# Editing a nanobody against a Thiomicrospira Hpt domain

The starting design is a nanobody whose three binding loops, the CDRs, rest against the helices of an Hpt domain-containing protein from Thiomicrospira. Every structure and binding effect described here is a computational prediction, not a measurement.

Target sequence: MSQILDYDNLNMLKDVIGDDLKAILKSFNEITPQLIGQLAQAINQQNAPEVRHHAHTLKGSAANVGAIELPALCYELENMGQAGELKGAEAIFSQIQTSYANLASAVNDYINTEL

Starting nanobody: QVQLQESGGGLVAAGGSLRLSCAASGNLFRNFDMGWYRQAPGKERELVASIISIGRTYYADSVKGRFTISRDNAKNTVYLAMASLKPEDTAVYYCAAHPGIGIFSGKLEEDDVDYWGQGTQVTVSS

This is the structural model for those sequences.
Amino acid sequence: MSQILDYDNLNMLKDVIGDDLKAILKSFNEITPQLIGQLAQAINQQNAPEVRHHAHTLKGSAANVGAIELPALCYELENMGQAGELKGAEAIFSQIQTSYANLASAVNDYINTEL
Amino acid sequence: QVQLQESGGGLVAAGGSLRLSCAASGNLFRNFDMGWYRQAPGKERELVASIISIGRTYYADSVKGRFTISRDNAKNTVYLAMASLKPEDTAVYYCAAHPGIGIFSGKLEEDDVDYWGQGTQVTVSS
């Protein structure tokens, strides 16, 4: 099973930033559906620069909250957008959608049990 | 898709004050990390101040105690209140935005900036 969320990273962040971590994780789940929607739109339009741009933003955001799988998937799309080669982008995007659904649930669980 | 418009720049005497504003278009401004950069002639662009979505702030050492960054999420606007201005503060000031989850220190690194404003000139006369 792939690991979705780095709990050691989150526990370290909790020790450093305290109550602010809860707000950051809530904000992540609020904004990420829009970022994913923008990525979907860029793929549908075959706009490689925008695919790179939105994948880069989603990659950084997910990494900052401790996601493991989602940043790697975003990195693949970012590279495809950089190269201007979007063949297979829809398959990776489908994996991103599934990964985010699992991640969003894990983030909410962490908020409710640890914060 | 996010557009940033700065205002409030101008000419001011040393020791004076100015307040810069940056209006942002689009949704979810409350979730953005925002910042102010500046670039003086012949110098590299540098971060002046930033405020992340949850309100943590960062200030460059050169402006600590003189500048205050703030945000008004209802107006989609970030502000830079500048006091005790020095000639060394003369620069074009740029609004910067990151619409994802940023850095927990409050510092908006240049590599994380996705959107830039066109800049507003601040000139501090001696």

Numbering runs sequentially along each chain, without an antibody scheme. In CDR1, L28, N31 and F32 gather around target I31, while R30 forms a salt bridge with target E30. CDR2 places I54 and R56 against target D20 and its neighbours. CDR3 lays I101 and F104 across a partly hydrophobic surface that includes target L13, I24 and F28, with backbone hydrogen bonds to target S61 and N64.

Each mutant is built from, and compared with, the best design so far, called the reference.

## 1. N31T and I101L

Binder N31 hydrogen-bonds to target S27 and touches target I31. Binder I101 lies against target S27, F28, S61 and V65.

The mutant is expected to be a weaker binder and is dropped. It has no reliable pose, so its contacts are unknown. Both edits move a side-chain branch point, which may spoil a close fit despite the similar chemistry.

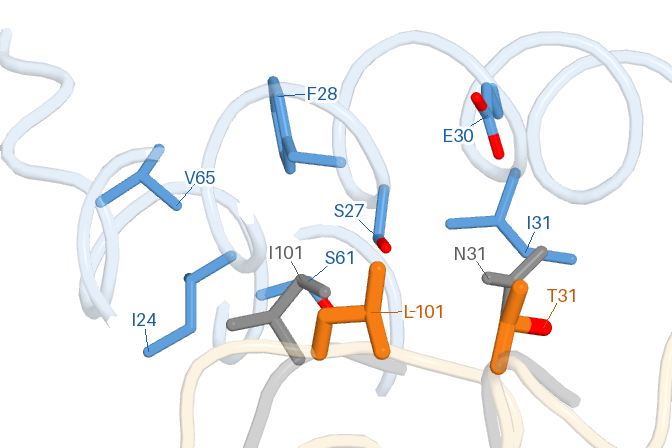
Binder edits I101L and N31T, with old side chains gray and new ones orange, near target S27, F28, I31 and S61 in blue. Each close-up shows one of several predicted models, with close polar atoms joined by dashes; only those that persist from model to model count as bonds in the text.

## 2. S53G and F104L

Binder S53, in CDR2, only grazes target S27, whereas binder F104 rests on target L13, I24 and N64.

Together the edits are predicted to be deleterious, and the reference stays. No dependable structure emerges. Leucine may cover the patch less fully than a ring does, or glycine may loosen CDR2.

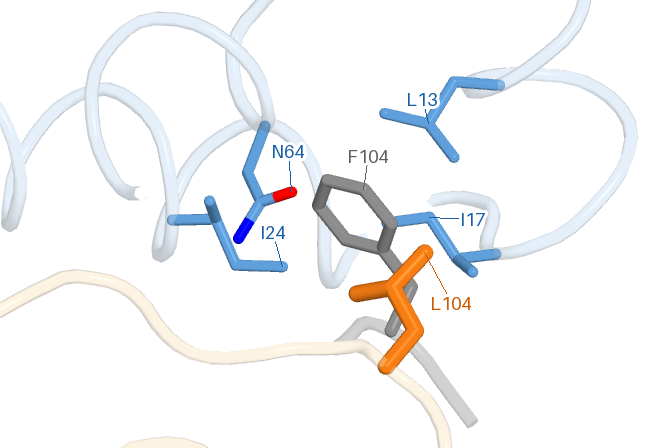
Binder edit F104L beside target L13, I17, I24 and N64.

## 3. F32I and I54E

In the reference, binder F32 leans on target I31, and binder I54 on target D20 and I24.

This pair is predicted to destabilize the complex and is discarded. The new pose is uncertain, but glutamate would bring a negative charge close to target D20, making repulsion a plausible contributor.

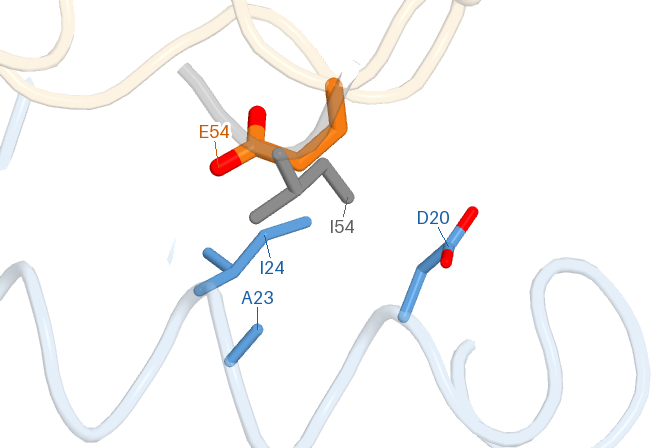
Binder edit I54E near target D20, A23 and I24.

## 4. H98R and F104G

Both edits fall in CDR3, where H98 touches target T57 and F104 covers target L13, I24 and N64.

By the model, the mutant is less likely to bind, so neither edit is kept. Its placement is unresolved. Glycine removes the whole aromatic side chain, probably leaving hydrophobic surface uncovered, though the arginine could also be responsible.

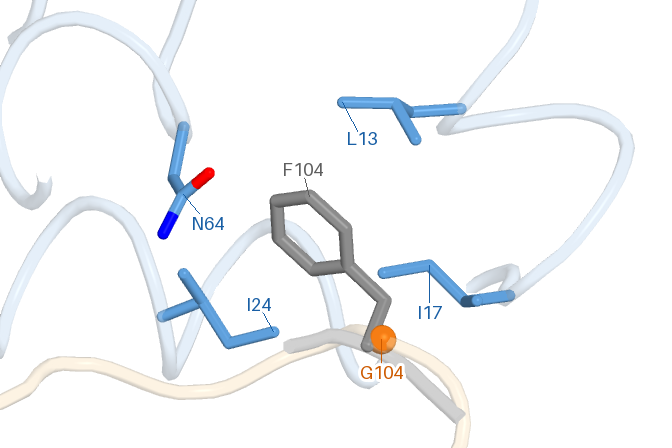
Binder edit F104G, laid onto the reference pose, with target L13, I17, I24 and N64.

## 5. F32P and I54L

Proline replaces the binder ring that meets target I31, and leucine replaces the isoleucine against target D20 and I24.

The combination is predicted to be very harmful and is rejected. There is no trustworthy pose to inspect. Proline restricts the backbone and lacks an amide hydrogen, so it may distort CDR1 as well as removing a contact.

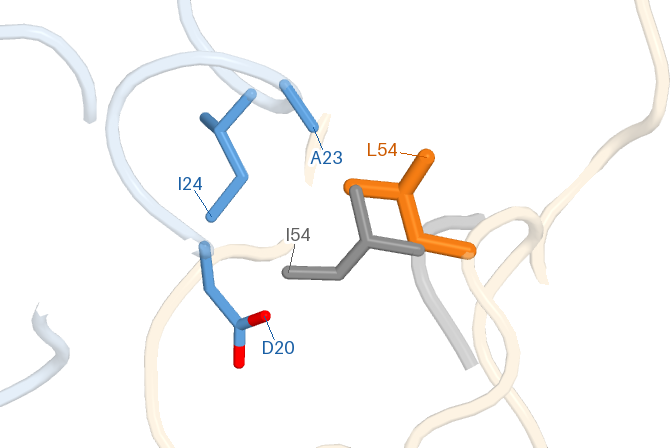
Binder edit I54L beside target D20, A23 and I24.

## 6. R56Y and F104R

Binder R56 lies along target I17 and makes a salt bridge with target D20. Binder F104 sits on target L13, I24 and N64.

A weaker binder is expected, leaving the reference unchanged. The new contacts cannot be assigned, but tyrosine cannot form the salt bridge, and a charged arginine seems a poor partner for the target's leucine and isoleucine.

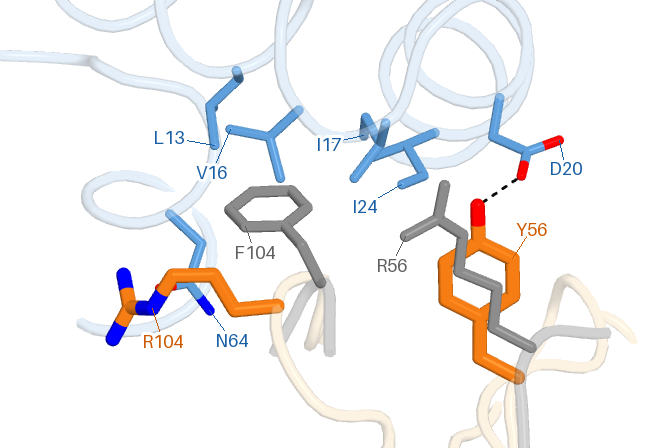
Binder edits F104R and R56Y with target L13, I17, D20 and I24.

## 7. N31L and I101L

Leucine replaces both binder N31, the hydrogen-bond partner of target S27, and binder I101, which contacts target S27, F28, S61 and V65.

These edits are predicted to be harmful and are set aside. The model settles on no clear arrangement. Leucine's side chain cannot hydrogen-bond, but I101L also appears in mutant 1 and could account for both results.

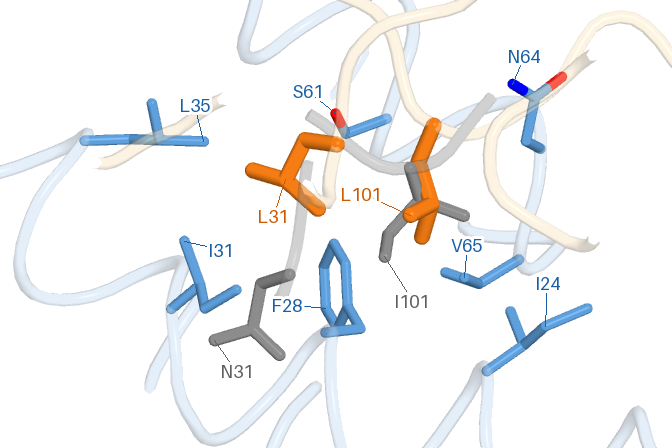
Binder edits I101L and N31L among target F28, I31, S61 and V65.

## 8. N31G and I54G

Binder N31 meets target S27 and I31, while binder I54 meets target D20 and I24. Both become glycine.

The change is predicted to destabilize the complex, and the reference stands. With no reliable geometry, the likeliest reading is that two loops lose side-chain contacts and gain flexibility, which makes them costlier to hold in place.

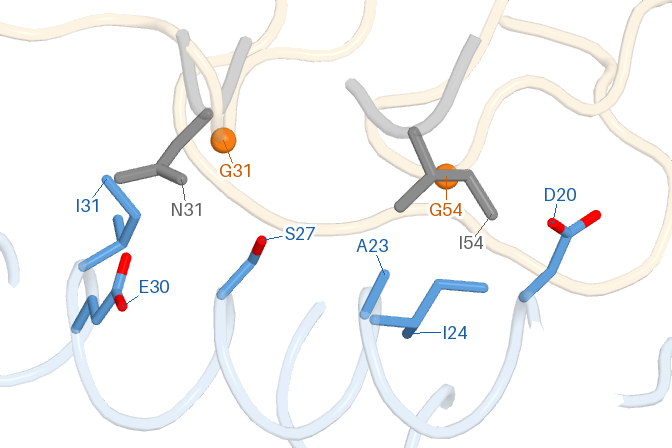
Binder edits N31G and I54G near target D20, I24, S27 and I31.

## 9. G102S and F104K

The backbone of binder G102 hydrogen-bonds to target N64. Nearby, binder F104 contacts target L13, I24 and N64.

The model makes this mutant less likely to bind, and it is not retained. Its pose is unclear. Lysine may be costly to shield from water on the hydrophobic patch, and the serine's effect cannot be separated out.

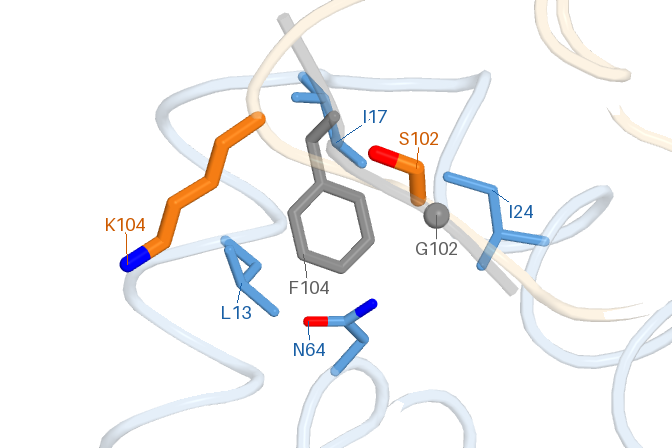
Binder edits F104K and G102S beside target L13, I17, I24 and N64.

## 10. I54S and R56E

These CDR2 edits replace I54, which touches target D20 and I24, and R56, which touches target I17 and pairs with target D20.

The result is expected to be a much weaker binder and is discarded. No convincing pose is found. A salt bridge probably gives way to repulsion, while serine offers little hydrophobic surface to target I24.

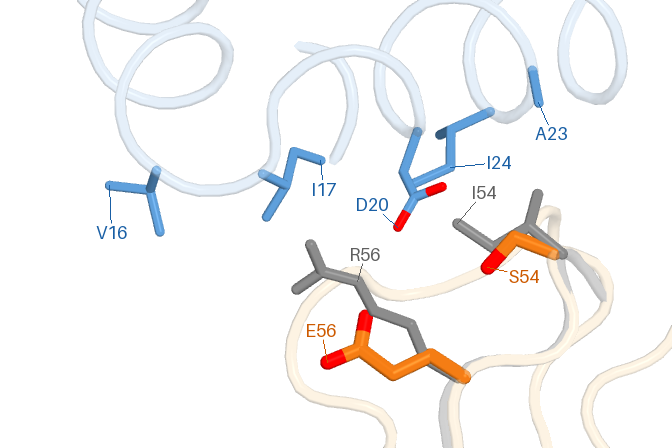
Binder edits I54S and R56E, overlaid on the reference pose, with target I17, D20 and I24.

## 11. N31L and F104R

Binder N31 supplies a hydrogen bond to target S27, and binder F104 supplies a ring against target L13, I24 and N64.

The pair is predicted to be deleterious, so the reference holds. The structure is uncertain, but either edit could mismatch its site: one removes a polar partner, and the other puts charge on a largely nonpolar surface.

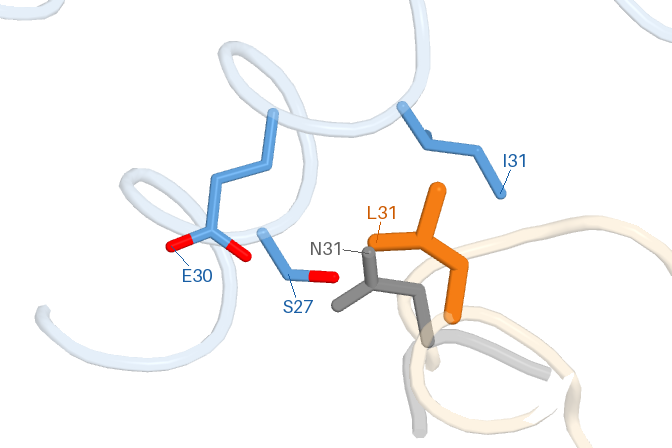
Binder edit N31L, placed on the reference pose, near target S27, E30 and I31.

## 12. N31Q and R56S

Binder N31, against target S27 and I31, grows by one carbon. Binder R56, against target I17 and D20, shrinks to serine.

This is predicted to destabilize the complex greatly, and both edits are dropped. The contacts cannot be read with confidence. Losing the salt bridge may be compounded by an amide that overshoots target S27.

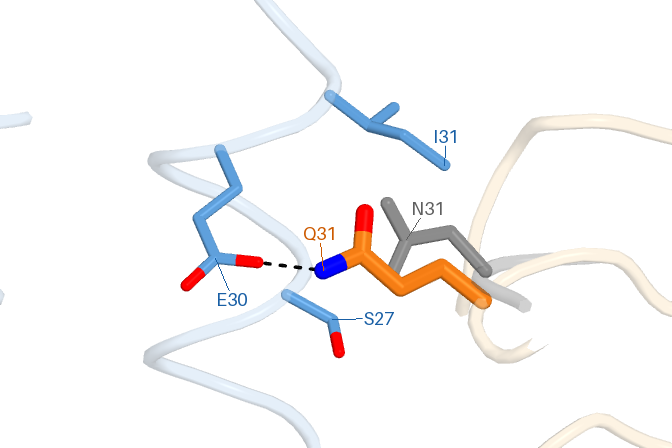
Binder edit N31Q beside target S27, E30 and I31.

## 13. I54V and D111N

Binder I54 rests on target D20 and I24. Binder D111, in CDR3, only brushes target H56.

The edits are predicted to be beneficial, and this mutant becomes the reference. V54 keeps the same target partners, and N111 remains at the fringe of target H56, so the contacts do not explain the gain. Valine may fit because it preserves isoleucine's nonpolar, beta-branched shape, but removing the charge at binder position 111 could matter as much.

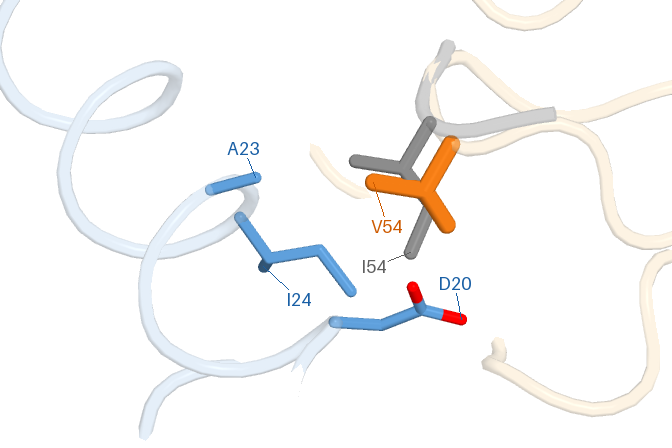
Binder edit I54V with target D20, A23 and I24.

## 14. L28D and F32L

In CDR1, L28 lies against target I31 and Q34, and F32 also touches target I31.

By the model, this mutant is far less likely to bind, and mutant 13 remains the reference. No credible pose results. A carboxylate and a smaller hydrophobic side chain probably make a poorer cover for target I31.

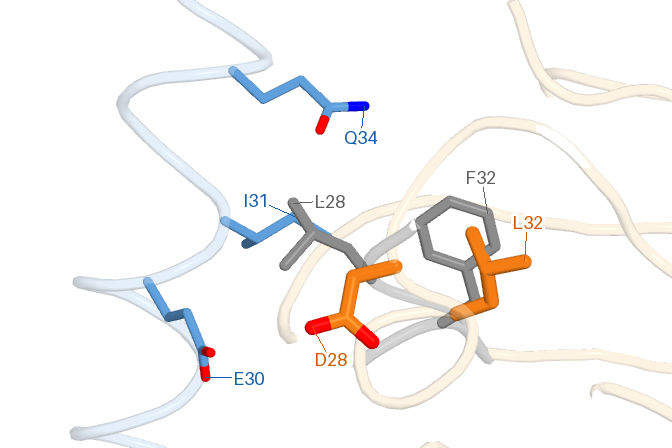
Binder edits L28D and F32L, laid onto the reference pose, with target E30, I31 and Q34.

## 15. P99A and G100L

In CDR3, P99 contacts target L35, while G100 only skims target I31, L35 and S61.

The pair is predicted to stabilize the complex and is carried forward. Binder A99 makes only glancing contacts, but L100 settles against target T57 and G60, and binder I103 gains target L13, I24 and N64. In exchange, binder I101 loses its packing with target I24 and V65, and binder R56 loses a hydrogen bond to the backbone of target I17.

Target G60 has no side chain, so it plausibly leaves room on the helix for leucine. Replacing a proline and a glycine may also reshape the loop, and neither edit can take sole credit.

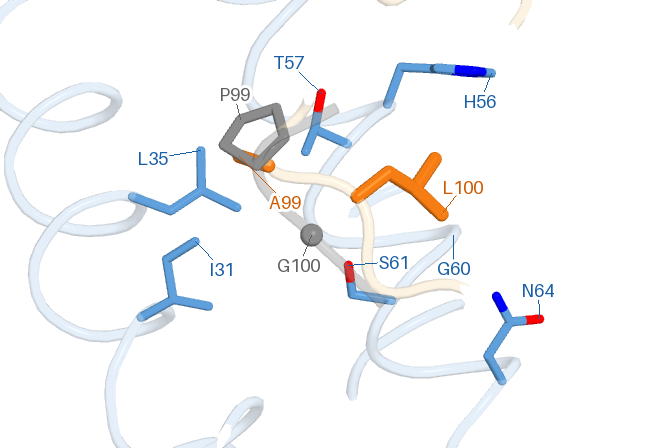
Binder edits G100L and P99A near target L35, T57, G60 and S61.

## 16. L100F and G102L

Binder L100 sits on target T57 and G60. In this reference, binder G102 is only in light contact with target I24 and N64.

The mutant is expected to be a far weaker binder and is rejected. Binder F100 keeps target G60 but loses target T57, binder L102 just grazes target N64, and binder I101 loses contact with target I31. The ring may fit less well than leucine, or the two larger residues together may displace the loop.

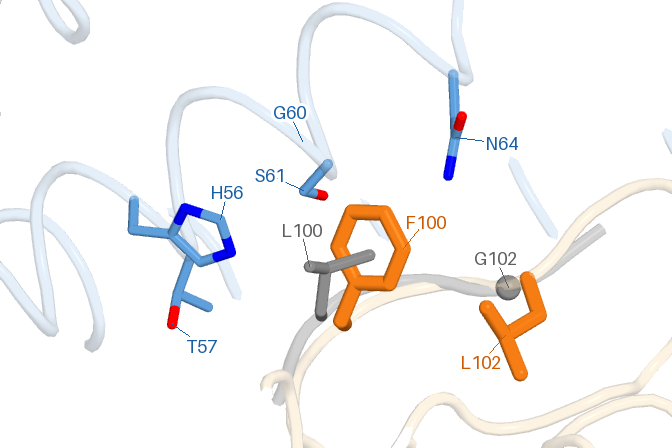
Binder edits L100F and G102L beside target T57, G60 and N64.

## 17. R30K and G102H

Binder R30 forms the salt bridge with target E30, and binder G102 lightly touches target I24 and N64.

These edits are predicted to be helpful and enter the reference. K30 preserves the salt bridge, H102 still only brushes the same target residues, and binder L28 loses contact with target I31. The contacts offer no clear reason for the gain, though they suggest that binder position 102 can accommodate a sizeable side chain.

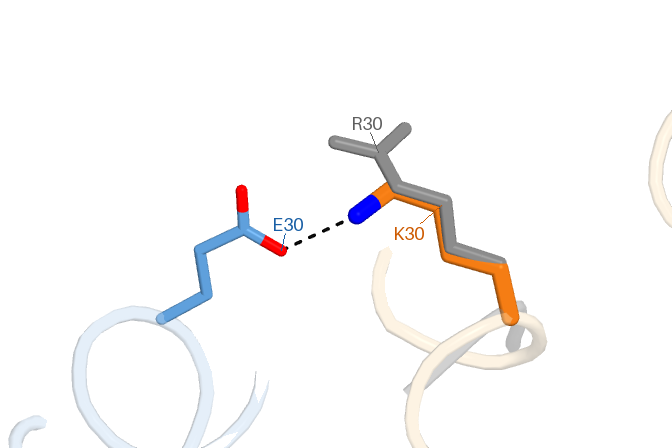
Binder edit R30K with target E30.

## The final design

Mutant 17 is the best overall, carrying R30K, I54V, P99A, G100L, G102H and D111N. It is expected to be a much stronger binder than the start, although its modelled interface is only moderately confident.

Final sequence: QVQLQESGGGLVAAGGSLRLSCAASGNLFKNFDMGWYRQAPGKERELVASIISVGRTYYADSVKGRFTISRDNAKNTVYLAMASLKPEDTAVYYCAAHALIHIFSGKLEENDVDYWGQGTQVTVSS

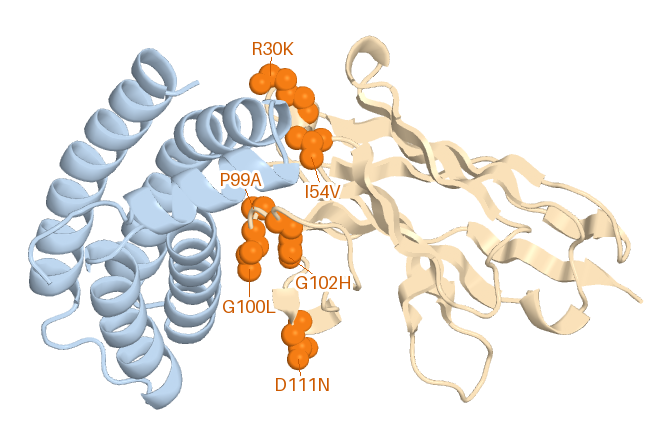
The final complex, with the target pale blue, the binder pale orange and side chains that differ from the start as orange spheres.

## What this target wants

Because all edits come in pairs, preferences at single positions are inferences. The predictions favor a hydrophobic stretch of CDR3: L100 on target T57 and G60, I101 by target F28, and I103 and F104 over target L13 and I17. The backbone of binder I101 hydrogen-bonds to target S61 and N64, while polar D112, D114 and Y115 in the binder bond to target H56, H53 and Q38, respectively.

In the other loops, they favor positive charges at binder positions 30 and 56, facing target E30 and D20. They also favor a beta-branched hydrophobic residue at 54, asparagine at 31 for target S27, and retaining binder L28 and F32 against target Q34 and I31.

The changes to avoid, by these predictions, are acidic residues at binder positions 28, 54 or 56, losing the aromatic rings at 32 or 104, and enlarging 100 and 102 together. Even isoleucine to leucine at 101 deserves caution, since similar chemistry does not guarantee a similar fit.